Designing a minibinder for a Vibrionaceae fimbrial protein

The target is a fimbrial protein from Vibrionaceae.

Target sequence: MFNFKKSSLVSVLLMGMAASAGANAASNATVLWSGIVPTTSPSDALIITGQSGDTTALNGTITPSSDGVFESDTILLEAHVNDGDAATPVVGELTDANWTLTAASVTFDGIANPSQAVEVDVNGEKVAVGGVVSNAKTFSAKVKQTAVLPEAEVGGATVQASITVMADLV

Starting binder sequence: SIFFLRSFLSVPSNKSTEELRKLILEAFEKAKEEIKKNGLKKNFIYVAENMQKIVEQAKSKLKINLMLEFTKSFVKLILAKIAQQ

Here is the predicted structure of the unmutated complex.
Amino acid sequence: MFNFKKSSLVSVLLMGMAASAGANAASNATVLWSGIVPTTSPSDALIITGQSGDTTALNGTITPSSDGVFESDTILLEAHVNDGDAATPVVGELTDANWTLTAASVTFDGIANPSQAVEVDVNGEKVAVGGVVSNAKTFSAKVKQTAVLPEAEVGGATVQASITVMADLV
Amino acid sequence: SIFFLRSFLSVPSNKSTEELRKLILEAFEKAKEEIKKNGLKKNFIYVAENMQKIVEQAKSKLKINLMLEFTKSFVKLILAKIAQQ
């Protein structure tokens, strides 16, 4: 029973805007990441960082094909003990956490295509929204759109993607 | 609040930035109410609060449209968790 469990909430907004690579065969995407402004809410006990304890911007790229199929680069998140407190966080040692994927989305020119199939791979495994990655120090994520979509709807579109994750101490 | 959340899933992206921002912020408020009412993990409330801060600071229509779909993803999760009870 964990009514008084110390909890960490981290929202990492991974916004990707894909730039089309060519005129006839591929869509462009520009990746926007929301990690430049702190999007994490550290708890007194836990901090989520990017790679190597980096608390700054989380940047990623998406290069979709003209049919909207894409796989983003991988973004690494780490769970650390908070050697400070929530108000003045101090990144401590890597620690195990239970991670939950709480949201994921993909848009083409600001529209979620009705036929799209958004997939999030975490630590090499597919994870659905609501899915838990247990007892892990890291959350290594990429976003995929795996459905072949009509070029008339997604060709040349600016693609954005985002995920949110939360982490709890084990 | 359940009825608002279900109807929110059908909000179209062609509304103004200002109107969408208000609807998204309200959806997170209603989601927080349902999370509390149904005894779901308190951590979901904190996710909603953090996302509201991001939405309040979003300036472009493209970013707000992404946030709309992102919020729908979160709302779907909350509704599914409630239905499992």

All structures and effects on binding described here are computed predictions, and none has been tested by experiment.

1. Problem: Is V47->A, in helix 3 of the starting binder, good or bad news for binding? Solution: Bad news, as predicted binding falls sharply. V47 rests against T102 and M166 on the target's strands, whereas alanine only grazes target N28 and M166. Losing two methyl groups probably leaves the side chain too short to cover this patch. The starting design remains the parent sequence, the best design so far, from which each candidate is made.

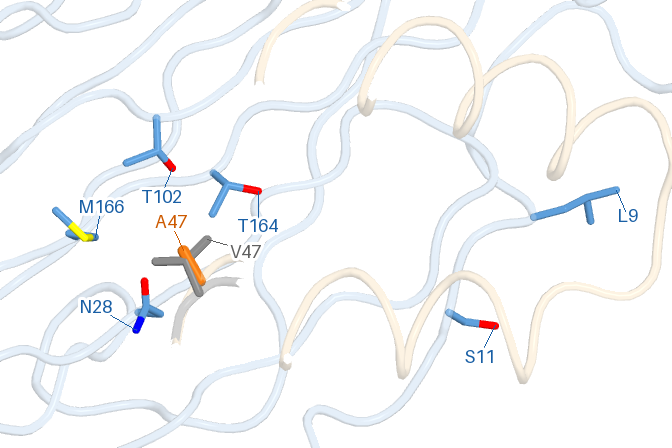
V47->A near target N28, T102 and M166, with the old side chain in gray, the new one in orange and the target's residues in blue. Dashes in these pictures mark polar contacts in a single prediction; the description keeps to bonds found in a majority of the models.

2. Problem: Would L62->E, in helix 4, make the binder better? Solution: Probably not; it looks worse in the prediction. Leucine lies against target D109 and T158, while glutamate merely brushes target Q160. Binder L66 also loses its contact with target A161. The lost nonpolar packing is a likely cause, and a negative charge near the target's acidic D109 may be unwelcome too.

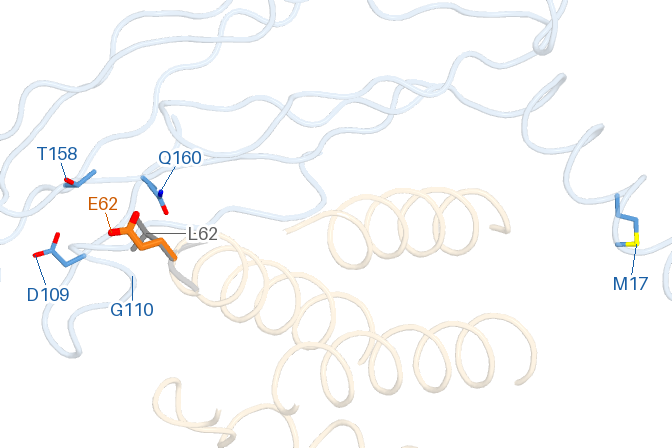
L62->E with target D109, T158 and Q160.

3. Problem: How would you describe the impact of E69->F, in binder helix 4, on binding? Solution: Strongly negative, the prediction says. E69 lies along target T107 and A112, but with phenylalanine the binder has no reliably modelled position on the target. A rigid ring may not fit where a slender, flexible side chain does, though there are no dependable new contacts to confirm this.

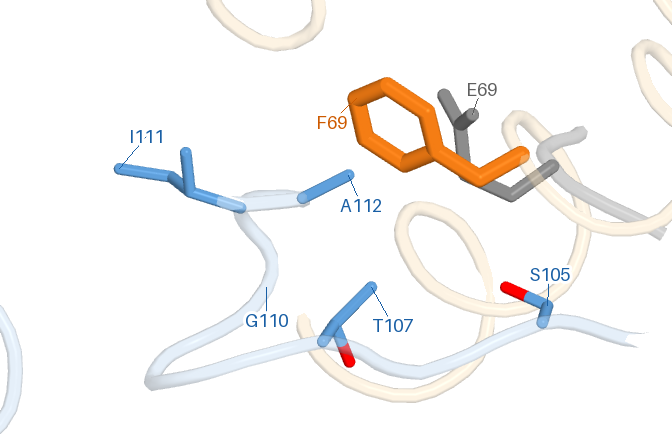
E69->F with target S105, T107 and A112.

4. Problem: Would leaving out F44->P, in helix 3, mean missing a better binder? Solution: No, predicted binding declines steeply. The F44 ring presses against target M166, a favorable pairing of aromatic and sulfur-containing side chains. The proline candidate cannot be placed with confidence. Proline both removes the ring and tends to disrupt a helix, and either effect could account for the loss.

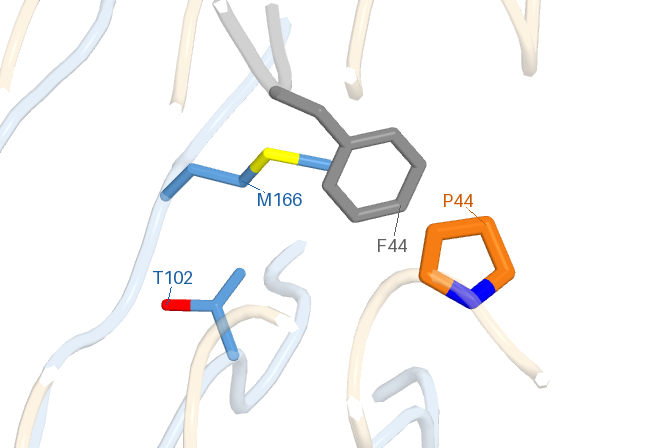
F44->P laid onto the parent sequence's pose, beside target T102 and M166.

5. Problem: Is E69->A, in binder helix 4, expected to enhance or reduce affinity? Solution: It is expected to reduce it greatly. Glutamate's packing against target T107 and A112 gives way to faint contact with those residues and S105, and binder L66 loses target A161. Since phenylalanine also fares badly, this position seems to need reach without bulk. The contacts show no specific role for the charge.

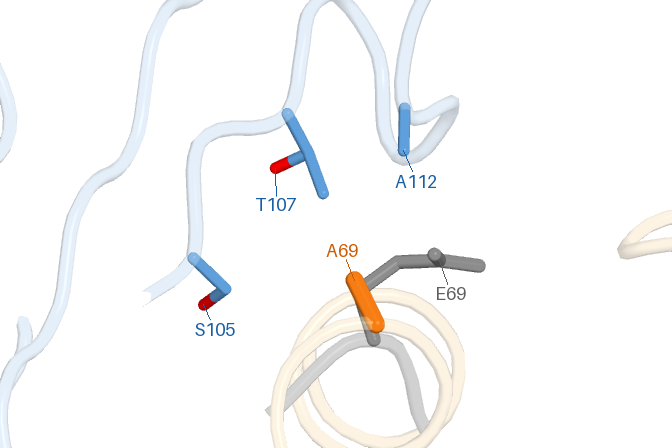
E69->A with target S105, T107 and A112.

6. Problem: Is N43->G, in binder helix 3, good or bad news for binding? Solution: Bad news; modelled binding suffers badly. N43 sits against target M166 and forms a hydrogen bond with target D168. With glycine, no trustworthy bound arrangement emerges. Glycine has no side chain to make either interaction, and its flexibility may also loosen the helix.

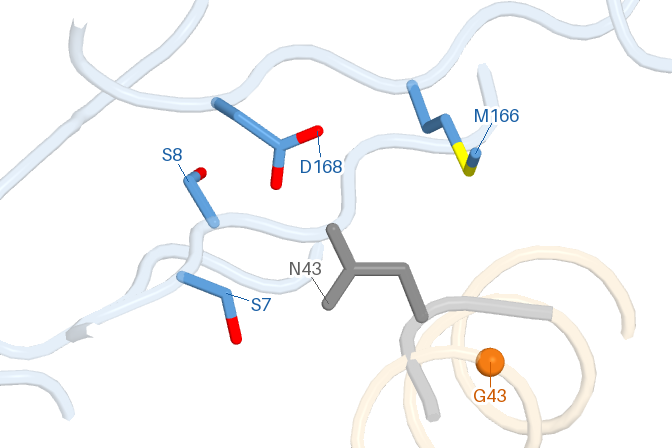
N43->G laid onto the parent sequence's pose, beside target M166 and D168.

7. Problem: Would L62->Y, in helix 4, make the binder better? Solution: Probably not; it is predicted to be far worse. Leucine fits against target D109 and T158, whereas the tyrosine candidate finds no convincing placement. Its larger, hydroxyl-tipped ring may be hard to accommodate where this target loop and strand meet.

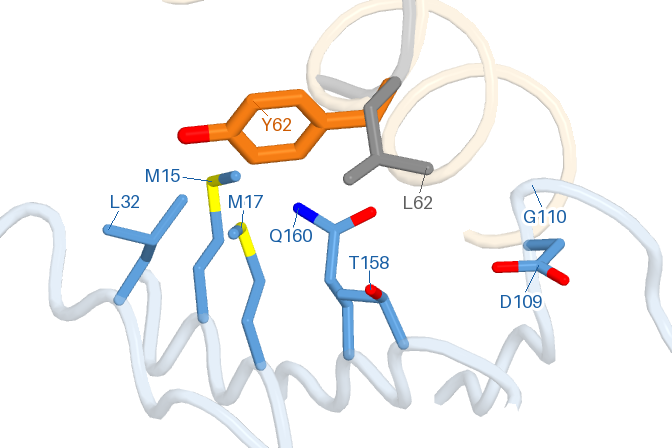
L62->Y laid onto the parent sequence's pose, near target D109, G110, T158 and Q160.

8. Problem: How would you describe the impact of L62->G, in binder helix 4, on binding? Solution: Most likely negative, with a large predicted loss. Contact with target D109 and T158 disappears, leaving only a light touch on target Q160. With glutamate, tyrosine and glycine all falling short, a reasonable inference is that this site suits a medium-sized, nonpolar side chain that supports a helix.

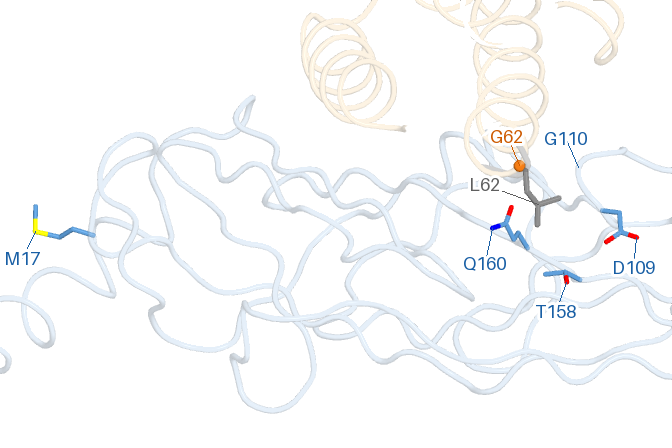
L62->G with target D109, T158 and Q160.

9. Problem: Would passing over the candidate that combines V47->F in helix 3 with E69->L in helix 4 mean missing a better binder? Solution: No, computed binding drops a long way. In the parent sequence, V47 meets target T102 and M166, and E69 meets target T107 and A112. The candidate's placement is too uncertain to assign new contacts. Crowding by the ring or by the branched leucine is plausible, but neither mutation can be singled out.

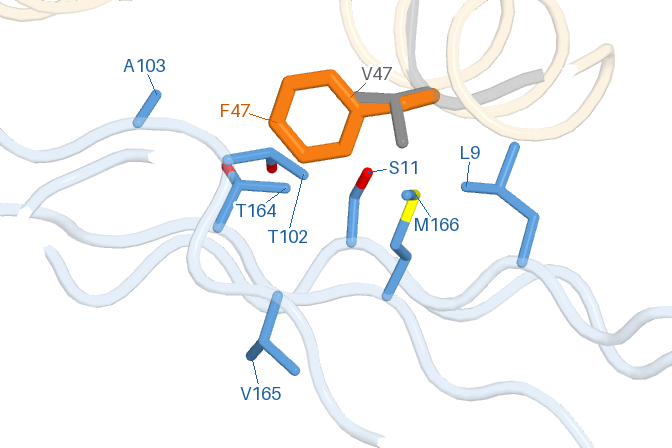
V47->F laid onto the parent sequence's pose, near target T102, T164 and M166.

10. Problem: Are F3->H in binder helix 1 and I54->Q in helix 3, taken together, expected to enhance or reduce affinity? Solution: They are expected to enhance it. Position 3 makes no lasting target contact with either side chain. I54 only skims target T39, while Q54 settles against target L13. Glutamine's longer reach may help, but the mutations arrive together, so neither earns the credit alone. Both are carried into the new parent sequence.

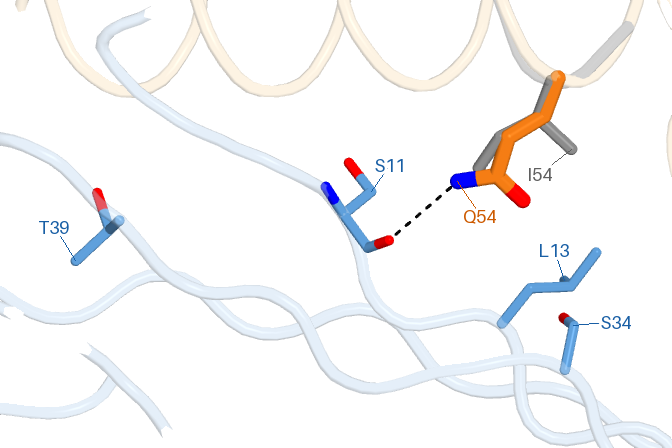
I54->Q with target L13 and T39.

11. Problem: Is K53->A, in binder helix 3, good or bad news for binding? Solution: Bad news, since predicted binding weakens. Neither lysine nor alanine touches the target consistently, so the contacts do not explain the result. The parent sequence keeps K53.

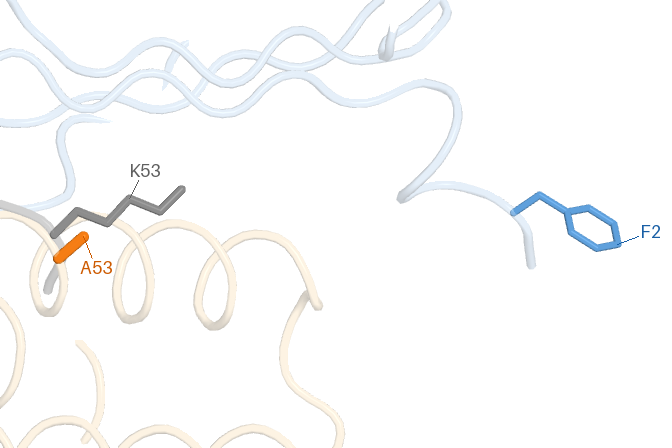
K53->A with target F2.

12. Problem: Would V47->L, in helix 3, make the binder better? Solution: Probably not; it looks much worse as modelled. In the current parent sequence V47 leans on target M166, and leucine leaves the binder without a dependable bound position. Leucine is also nonpolar, but it is longer and branches farther from the backbone. Together with the alanine result, this suggests a close fit to valine's size and shape.

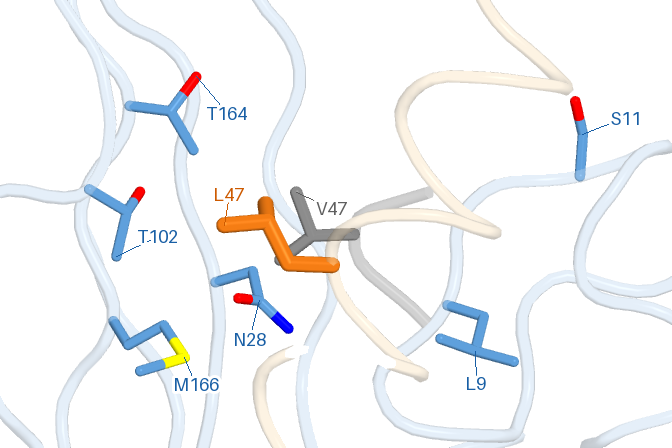
V47->L with target T102, T164 and M166.

13. Problem: How would you describe the impact of I24->M, in binder helix 2, on binding? Solution: Positive, according to the prediction. Neither residue has a persistent contact with the target, so the interface offers no direct explanation. Methionine might adjust packing within the binder itself, though that is conjecture. M24 joins H3 and Q54 in the parent sequence.

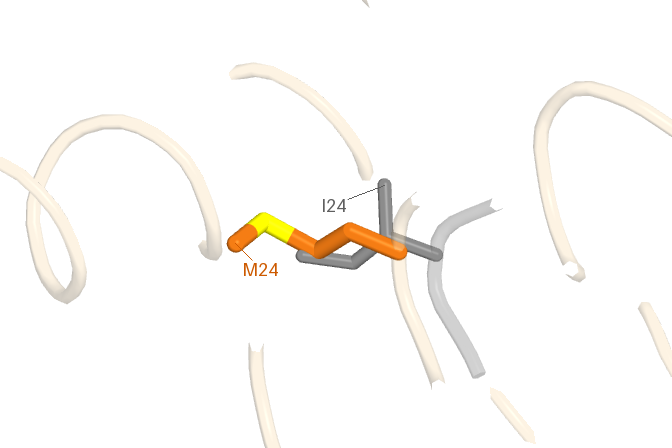
I24->M, with no target residue close enough to be drawn.

14. Problem: Would leaving out F70->L, in helix 4, mean missing a better binder? Solution: Yes, it is predicted to bind far better. Leucine covers the same strand residues of the target as phenylalanine: A103, A104, S105, S162, I163 and T164. The gains appear elsewhere, as binder M51 now meets target T164 and binder L66 reaches target S162. A smaller nonpolar side chain may let both helices sit closer to the sheet. L70 enters the parent sequence.

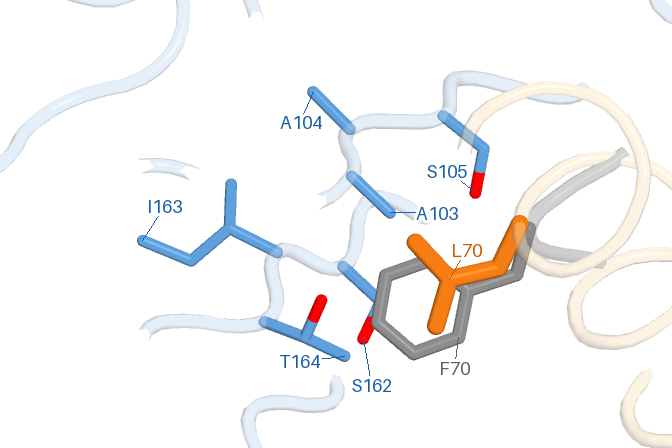
F70->L with target A103, A104, S105, S162, I163 and T164.

15. Problem: Is N43->Q, in binder helix 3, expected to enhance or reduce affinity? Solution: It is expected to do neither. Glutamine keeps the contact with target M166 and the hydrogen bond to target D168, and adds packing against target L9 and D168. The binder shifts, bringing its Y46, N50 and Q54 against target L9, S11 and L13, respectively, while its K41 loses a salt bridge to target D168. The gains and the loss may roughly cancel, and the parent sequence keeps N43.

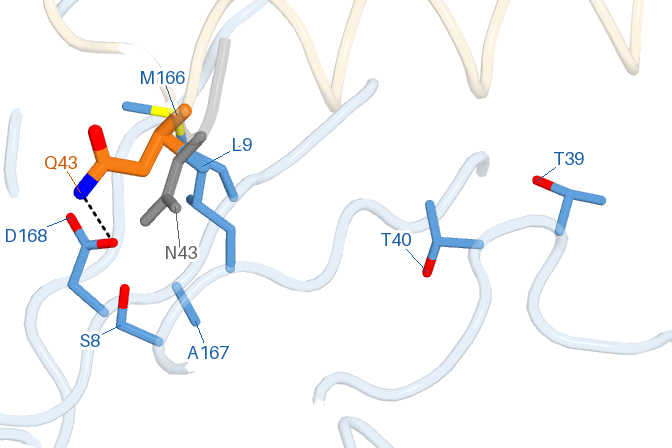
N43->Q with target L9, M166 and D168.

The best design overall is candidate 14, which carries F3->H, I24->M, I54->Q and F70->L. It is predicted to bind far better than the starting design, and its interface is modelled with confidence.

Final binder sequence: SIHFLRSFLSVPSNKSTEELRKLMLEAFEKAKEEIKKNGLKKNFIYVAENMQKQVEQAKSKLKINLMLELTKSFVKLILAKIAQQ

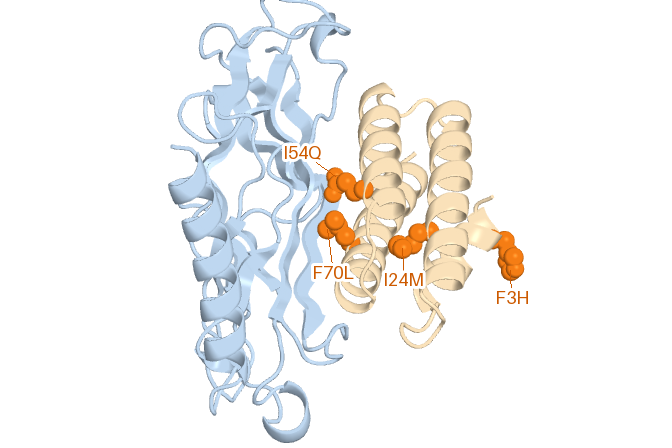
The whole final complex, with the target in pale blue, the binder in pale orange and the side chains that differ from the start as orange spheres.

The predictions favor a binder that lays helices 3 and 4 across the target's strands with closely sized side chains. On helix 4, leucine is preferred to phenylalanine at position 70, over target A103 to S105 and S162 to T164. Position 62 favors leucine against target D109 and T158, and position 69 favors a long, flexible glutamate against target T107 and A112. Binder L66 and L77 extend the packing, while N65 and S73 form hydrogen bonds to the target's backbone, although no candidate tests alternatives at these positions.

On helix 3, the predictions favor an aromatic F44 and a compact V47 against target T102 and M166, with binder M51 reaching target T164. Position 43 suits an amide, either asparagine or glutamine, that can form a hydrogen bond to target D168. With asparagine, binder K41 also pairs with that aspartate. Binder M24, K53 and the combination of H3 and Q54 are favored as well, though none makes a steady target contact in the final model.

The predictions argue against trimming binder positions 43, 47, 62 or 69 to very small residues, placing proline at 44, or putting an acid at 62. They also disfavor aromatic rings at 62 and 69, and even the modest step up to leucine at 47. What they favor on this target is a side chain long enough to reach the surface and compact enough to let its neighbors reach it too.